# Pairing a minibinder with the edge of a CarD-like/TRCF domain

How does a small protein grip an exposed β-strand? The backbone offers hydrogen bonds, but water satisfies those too, so a binder must also suit the surrounding mix of greasy and charged side chains. That is the problem posed by our target, a CarD-like/TRCF domain from Eubacteriales. Every complex here is a model, and every binding outcome is a prediction drawn from it.

The target: MPNVGDYVNYGNQGVCRIDGRQSLKFGSAQPKRDYYILSPVYQKGSRVYVPADNQELLEKMRPVLSPQEIDKAIASVKEEDISWISDRKRRLAKSHEILARRDEHELLQLASCFYLKSRDGKQGLTHTDANILKKAESIIAQEFSFALNLGTEDIGAYIRQKLGLPETIPSDTCGYPSTSGGNLP

The starting 66-residue minibinder, our first baseline: MKKKERYYIIPIKIYPKKNGGGGKPKLFTFKIYLDHKPPLSEETYEELYQYLKKKFTKELEKELNQ

Folding the sequences together gives this model.
């Protein structure tokens, strides 16, 4: 288990500092239990109490990735992709699953897939798909900015550089959409 | 898959003490994970709210007055 003062990723609470462990009784009908107390770094004013004797809830704690582990996770996306799912309902369901699991590899795949799709055509993403990309990017940025000691606004460029993607320079402005087979917007 | 929250969310407003109506109140949110997600009875919620308020108000006031 991580120590007090360490930083962990805790589910949808994001990166949290472990503030301590305290025995608390919540209400007259509840047993006294030990709780880990977490402070989400990006949710100011929140405090999270996790029962120290519930293994399922403790397993949601994941170490914050090192910069080297981040680079490896990004590099793994170059060899794997999430194929664009044409059916909107299936795409939304799959995307929400990935967002809920908050697995860094899956989030990077999702974000890369949607980013590439957004650059594939002149319209970009639908509003719903753009929101999915923004959510994935936000989760990734919070997790990575802490570990890399970069501003959250710099994480997108960092990832694109590691993936070998062009920044935002319109190098393909000559009006040739990809000829790759027509799942283009 | 997923699911719902396995925690209760208890928001508590803390008012700055220094000037009876100066500064805006600050919202502090306590998220308490449970083994299961039963509905909180209104009685249990109130006990939890009062417990947290009593236990943490002074600490939170210190933070707010920084």

The binder's second strand pairs with the target's strand around Arg47 and Tyr49, while its helix covers target Phe26. Mutations are always in the binder, and the residues they touch belong to the target.

## R6K/I32F/Y33K/D35Y

Arg6 and Asp35 form salt bridges with target Glu56 and Arg33, Ile32 rests against Phe26 and Tyr49, and Tyr33 covers Tyr10, Val48, Val50 and Leu57. The calculation strongly disfavors this mutant. No reliable pose emerges. A charge on that nonpolar patch could be costly, but four mutations share the blame.

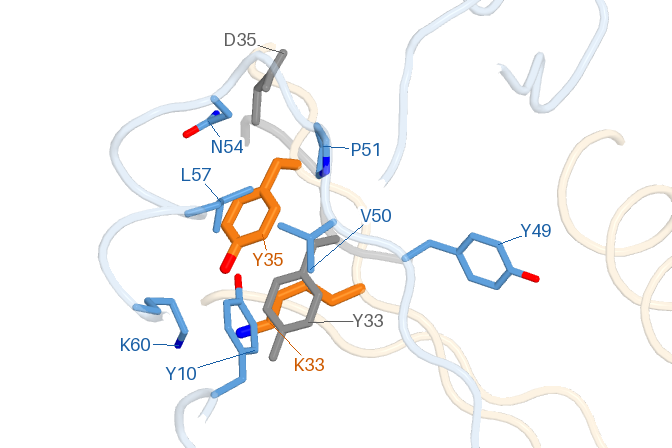
Y33K and D35Y overlaid on the baseline pose near target Tyr10, Val50 and Asn54, with old side chains gray, new ones orange and target residues blue. Throughout, dashed lines are the polar contacts of just the one model drawn; the discussion ignores those that don't recur across predictions.

## Y51W/K55D

In the helix, Tyr51 leans on target Phe26 and Lys55 on Leu24. Predicted affinity is lower. Trp51 reaches both, but Asp55 makes no lasting contact, perhaps because it is too short.

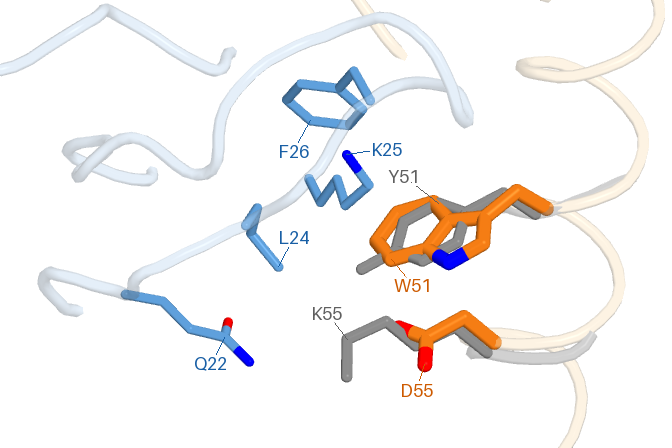
Y51W and K55D beside target Leu24 and Phe26.

## E47D/K55E

Binder Glu47 hydrogen-bonds to target Ser28, and Lys55 again starts against Leu24. Predicted binding is weaker. Asp47 only grazes the loop, and Glu55 loses contact. Both helix mutants put an acid at 55, which suggests it is unwelcome there.

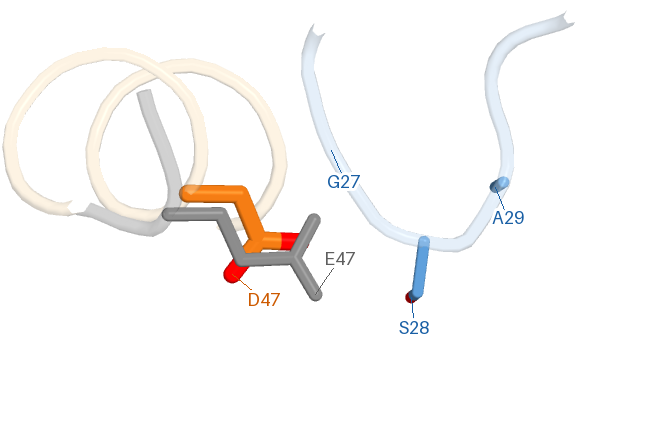
E47D near target Gly27 and Ser28.

## T29H/I32L/F56V/E59Y

Thr29 pairs its backbone with target Gly45 and Arg47, and Ile32 touches Phe26 and Tyr49. Phe56 brushes the target strand, while Glu59 bridges to Arg47. The predicted effect is strongly negative, leaving no dependable complex. Removing two β-branched residues, which favor strands, may combine badly with losing a salt bridge.

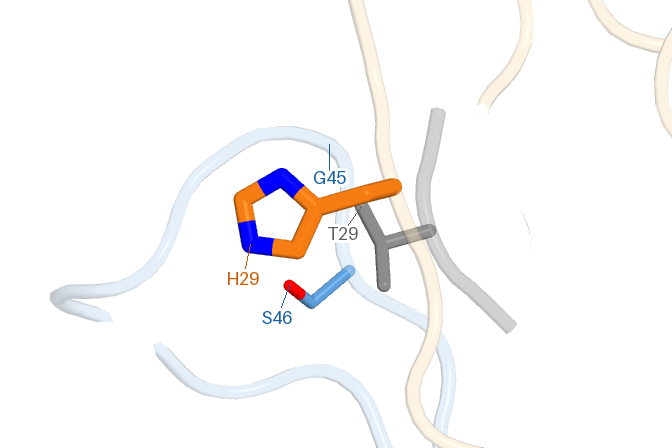
T29H overlaid on the baseline pose by target Gly45 and Ser46.

## F28Y/Y33S/E47N/L60E

Phe28 sits on target Gly45, Tyr33 on the nonpolar patch and Glu47 at Ser28, while Leu60 skims Arg47. Predicted affinity is essentially unchanged, and the baseline stays. The pose shifts: Ser33 keeps its backbone bond to Tyr49 and touches Pro51, and binder Lys3 and Glu5 gain contacts. These may compensate for the missing ring.

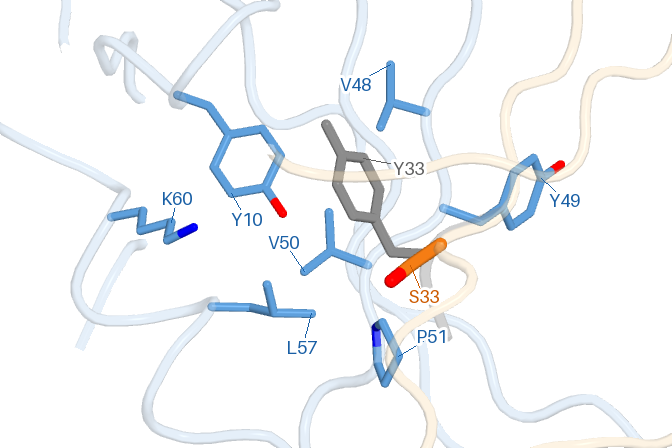
Y33S amid target Tyr10, Tyr49, Pro51 and Leu57.

## R6K/L27V/Y33F/D35E

Arg6 and Asp35 hold their salt bridges, Leu27 hardly meets target Gly45, and Tyr33 hydrogen-bonds to Gln13. The predicted effect is neutral, so we keep the baseline. Phe33 still covers Val50 and Leu57. Both bridges disappear, but binder Glu5 takes over target Arg33, possibly offsetting the loss.

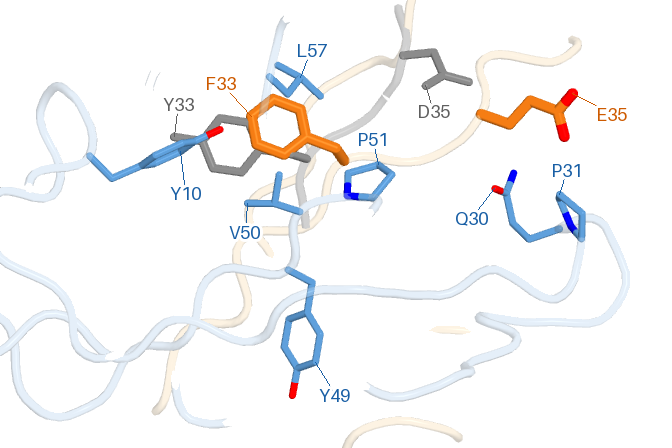
Y33F and D35E with target Gln30, Val50 and Leu57.

## F28Y/K31R/I32A/L34G

Lys31 hydrogen-bonds to target Gln13 and Gln43, and Ile32 spans Phe26 and Tyr49. Phe28 meets Gly45, and Leu34 grazes Leu57. This mutant is predicted to bind more weakly. Arg31 makes neither glutamine bond, and Ala32 no longer reaches Tyr49, so both polar fit and packing probably suffer.

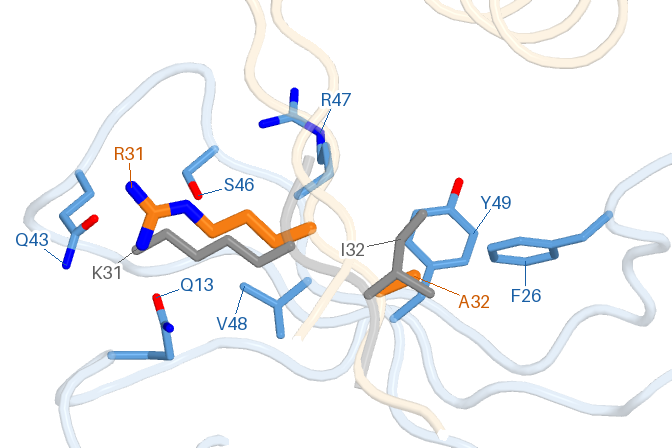
K31R and I32A with target Gln13, Phe26, Gln43 and Tyr49.

## K31E/E63P

Lys31 links the two target glutamines, and Glu63 pairs with Arg47. The calculation disfavors the mutant. Glu31 keeps Gln13 but loses Gln43, and Pro63 gives up the salt bridge. Proline may also disturb the end of the helix.

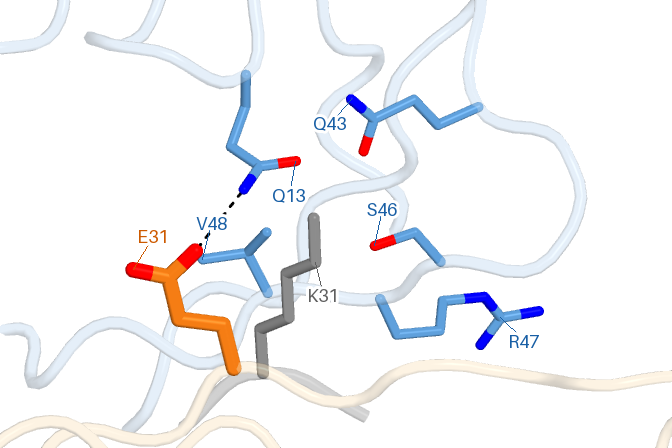
K31E near target Gln13 and Gln43.

## T29W/K31Y/Y33S/E63Q

Thr29, Lys31 and Tyr33 all pair with the target strand, and Glu63 bridges to Arg47. Predicted binding is far weaker, with no trustworthy pose. Ser33 was tolerated in other company, so suspicion falls on the bulky rings at 29 and 31, or on the combination.

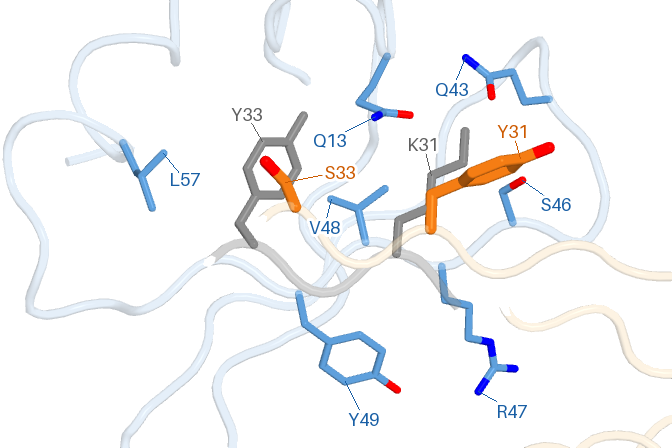
K31Y and Y33S overlaid on the baseline pose along target Gln13, Val48 and Tyr49.

## F28N/T29N/F30Y/E63D

Phe28 and Thr29 meet target Gly45, Phe30 lies on Arg47 and Tyr49, and Glu63 also engages Arg47. Predicted affinity is much lower, and the docking becomes uncertain. Asparagine is a poor strand former, so two in succession might loosen the paired edge.

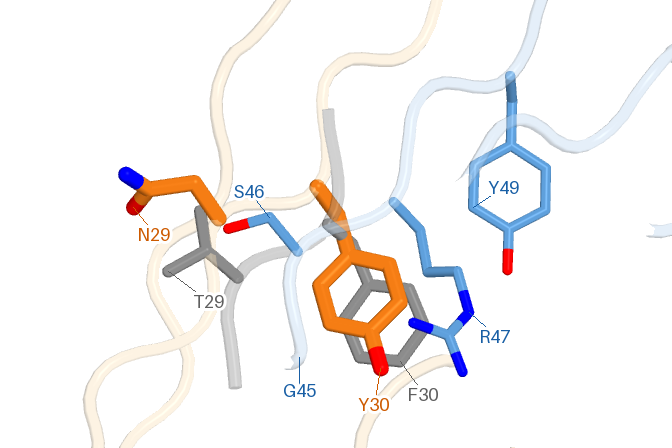
T29N and F30Y by target Gly45, Arg47 and Tyr49.

## F28P/L34E

Phe28 touches target Gly45, while Leu34 has little contact with Leu57. The calculation shows no clear preference, and the baseline stands. Pro28 still meets Gly45, and Glu34 gains a bridge to target Arg33, though binder Thr29 loses its Gly45 bond. Position 28 apparently needs no aromatic ring.

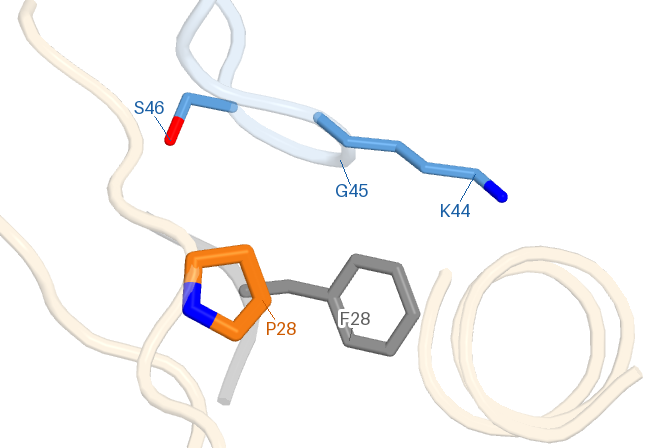
F28P beside target Lys44, Gly45 and Ser46.

## T29E/K31F

Thr29 bonds to the target backbone at Gly45 and Arg47, and Lys31 to both glutamines. The predicted effect is negative. Glu29 picks up Gln43 but releases Gly45. Phe31 rests on Gln13 and Val48, yet its ring cannot donate lysine's hydrogen bonds, a plausible cost.

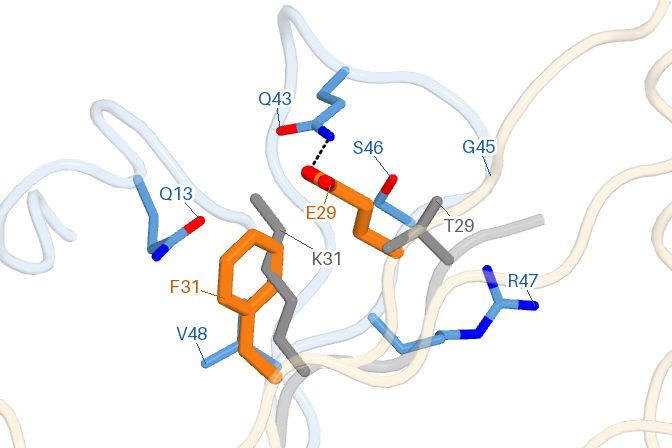
T29E and K31F near target Gln13, Gln43 and Gly45.

## F30I/K55R

Phe30 lies against target Arg47 and Tyr49, and Lys55 against Leu24. This mutant is predicted to bind more tightly and becomes the baseline. Ile30 keeps both partners, and Arg55 hydrogen-bonds to the Lys25 backbone. Isoleucine's strand preference and arginine's reach could each help. Binder Glu47 loses its Ser28 bonds, so those look dispensable.

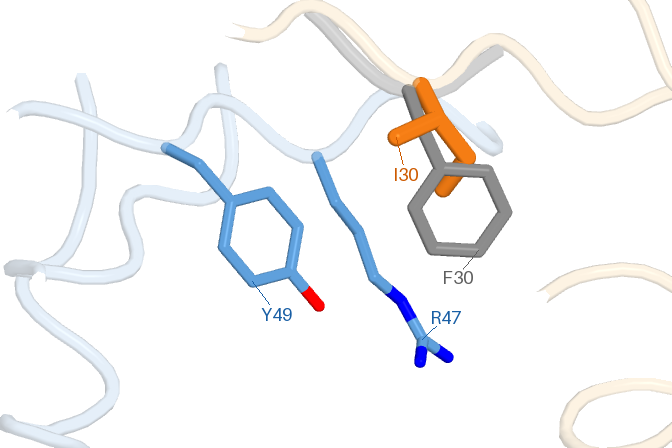
F30I against target Arg47 and Tyr49.

## F28M/T29V/L34A/Y51F

In the new baseline, Phe28 touches target Gly45, Thr29 pairs with the strand, Leu34 has no regular partner, and Tyr51 covers Phe26 and Gly27. Predicted binding is stronger, and all four mutations carry forward. The pose shifts, bringing Met28 onto Arg47 and Phe51 onto Gln22 and Leu24. Val29 keeps the pairing and adds a backbone bond to Ser46, while binder Tyr8 reaches Phe26. A better-seated strand is a reasonable explanation, though no single mutation can claim it.

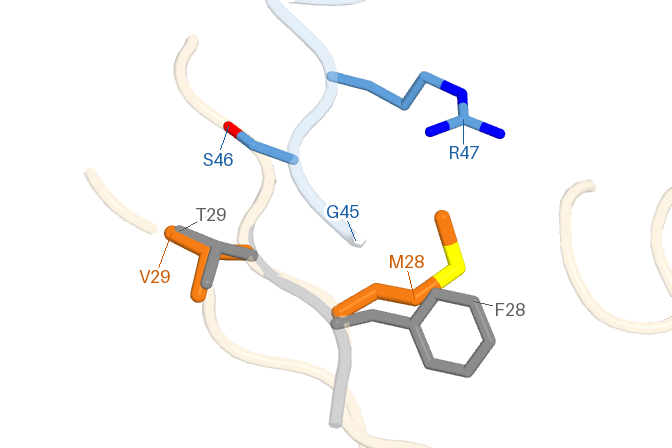
F28M and T29V along target Gly45, Ser46 and Arg47.

## E5F/F56E

Glu5 now hydrogen-bonds to target Asn12, and Phe56 lies against Arg47 and Tyr49. The calculation heavily disfavors this mutant and finds no convincing pose. A charge replacing Phe56 may disrupt packing between helix and strands, although the lost Glu5 bond could also matter.

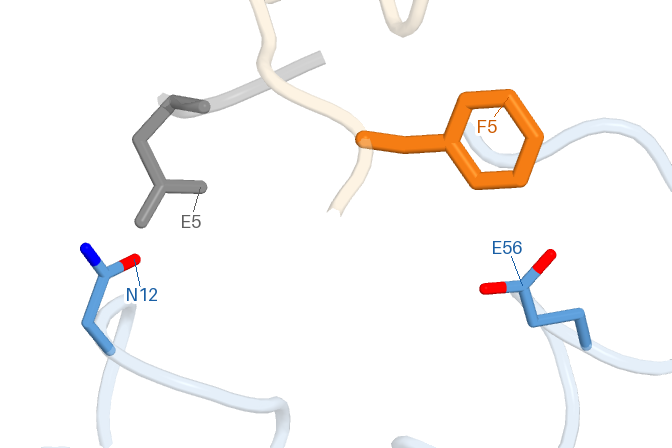
E5F overlaid on the baseline pose near target Asn12 and Glu56.

## What the target asks of a binder

The best design carries F28M/T29V/F30I/L34A/Y51F/K55R, and its predicted affinity is much higher than the starting design's.

Its sequence: MKKKERYYIIPIKIYPKKNGGGGKPKLMVIKIYADHKPPLSEETYEELYQFLKKRFTKELEKELNQ

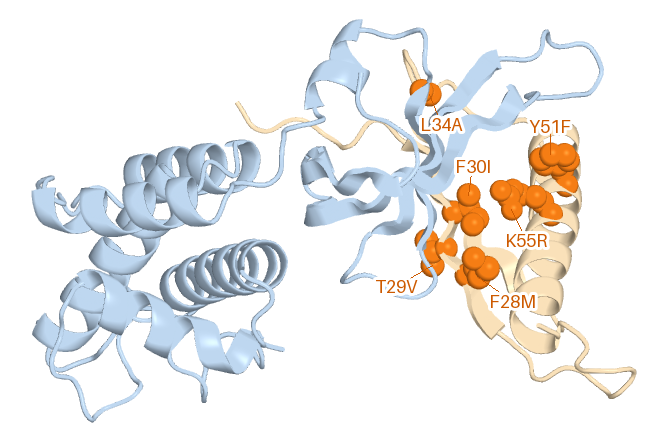
The final complex, with the target pale blue, the binder pale orange and mutated side chains as orange spheres.

The predictions favor a binder strand, positions 29 to 33, paired with the target from Gly45 to Tyr49. They favor β-branched nonpolar residues at 29, 30 and 32, and lysine at 31 for target Gln13 and Gln43. An aromatic at 33 covers the nonpolar patch, although 33, like 28 and 34, tolerates variety.

In the helix, the favored design uses Leu48, Phe51 and Phe56 to cover target Phe26, Leu24 and Tyr49. It has a long basic residue at 55, where arginine ends up bonding to target Gln22, and Glu59 opposite target Arg47.

The calculations argue against acids at 55 or 56, replacing Lys31, and rings or new polar residues at 29. Because every mutant combines mutations, these preferences remain inferences.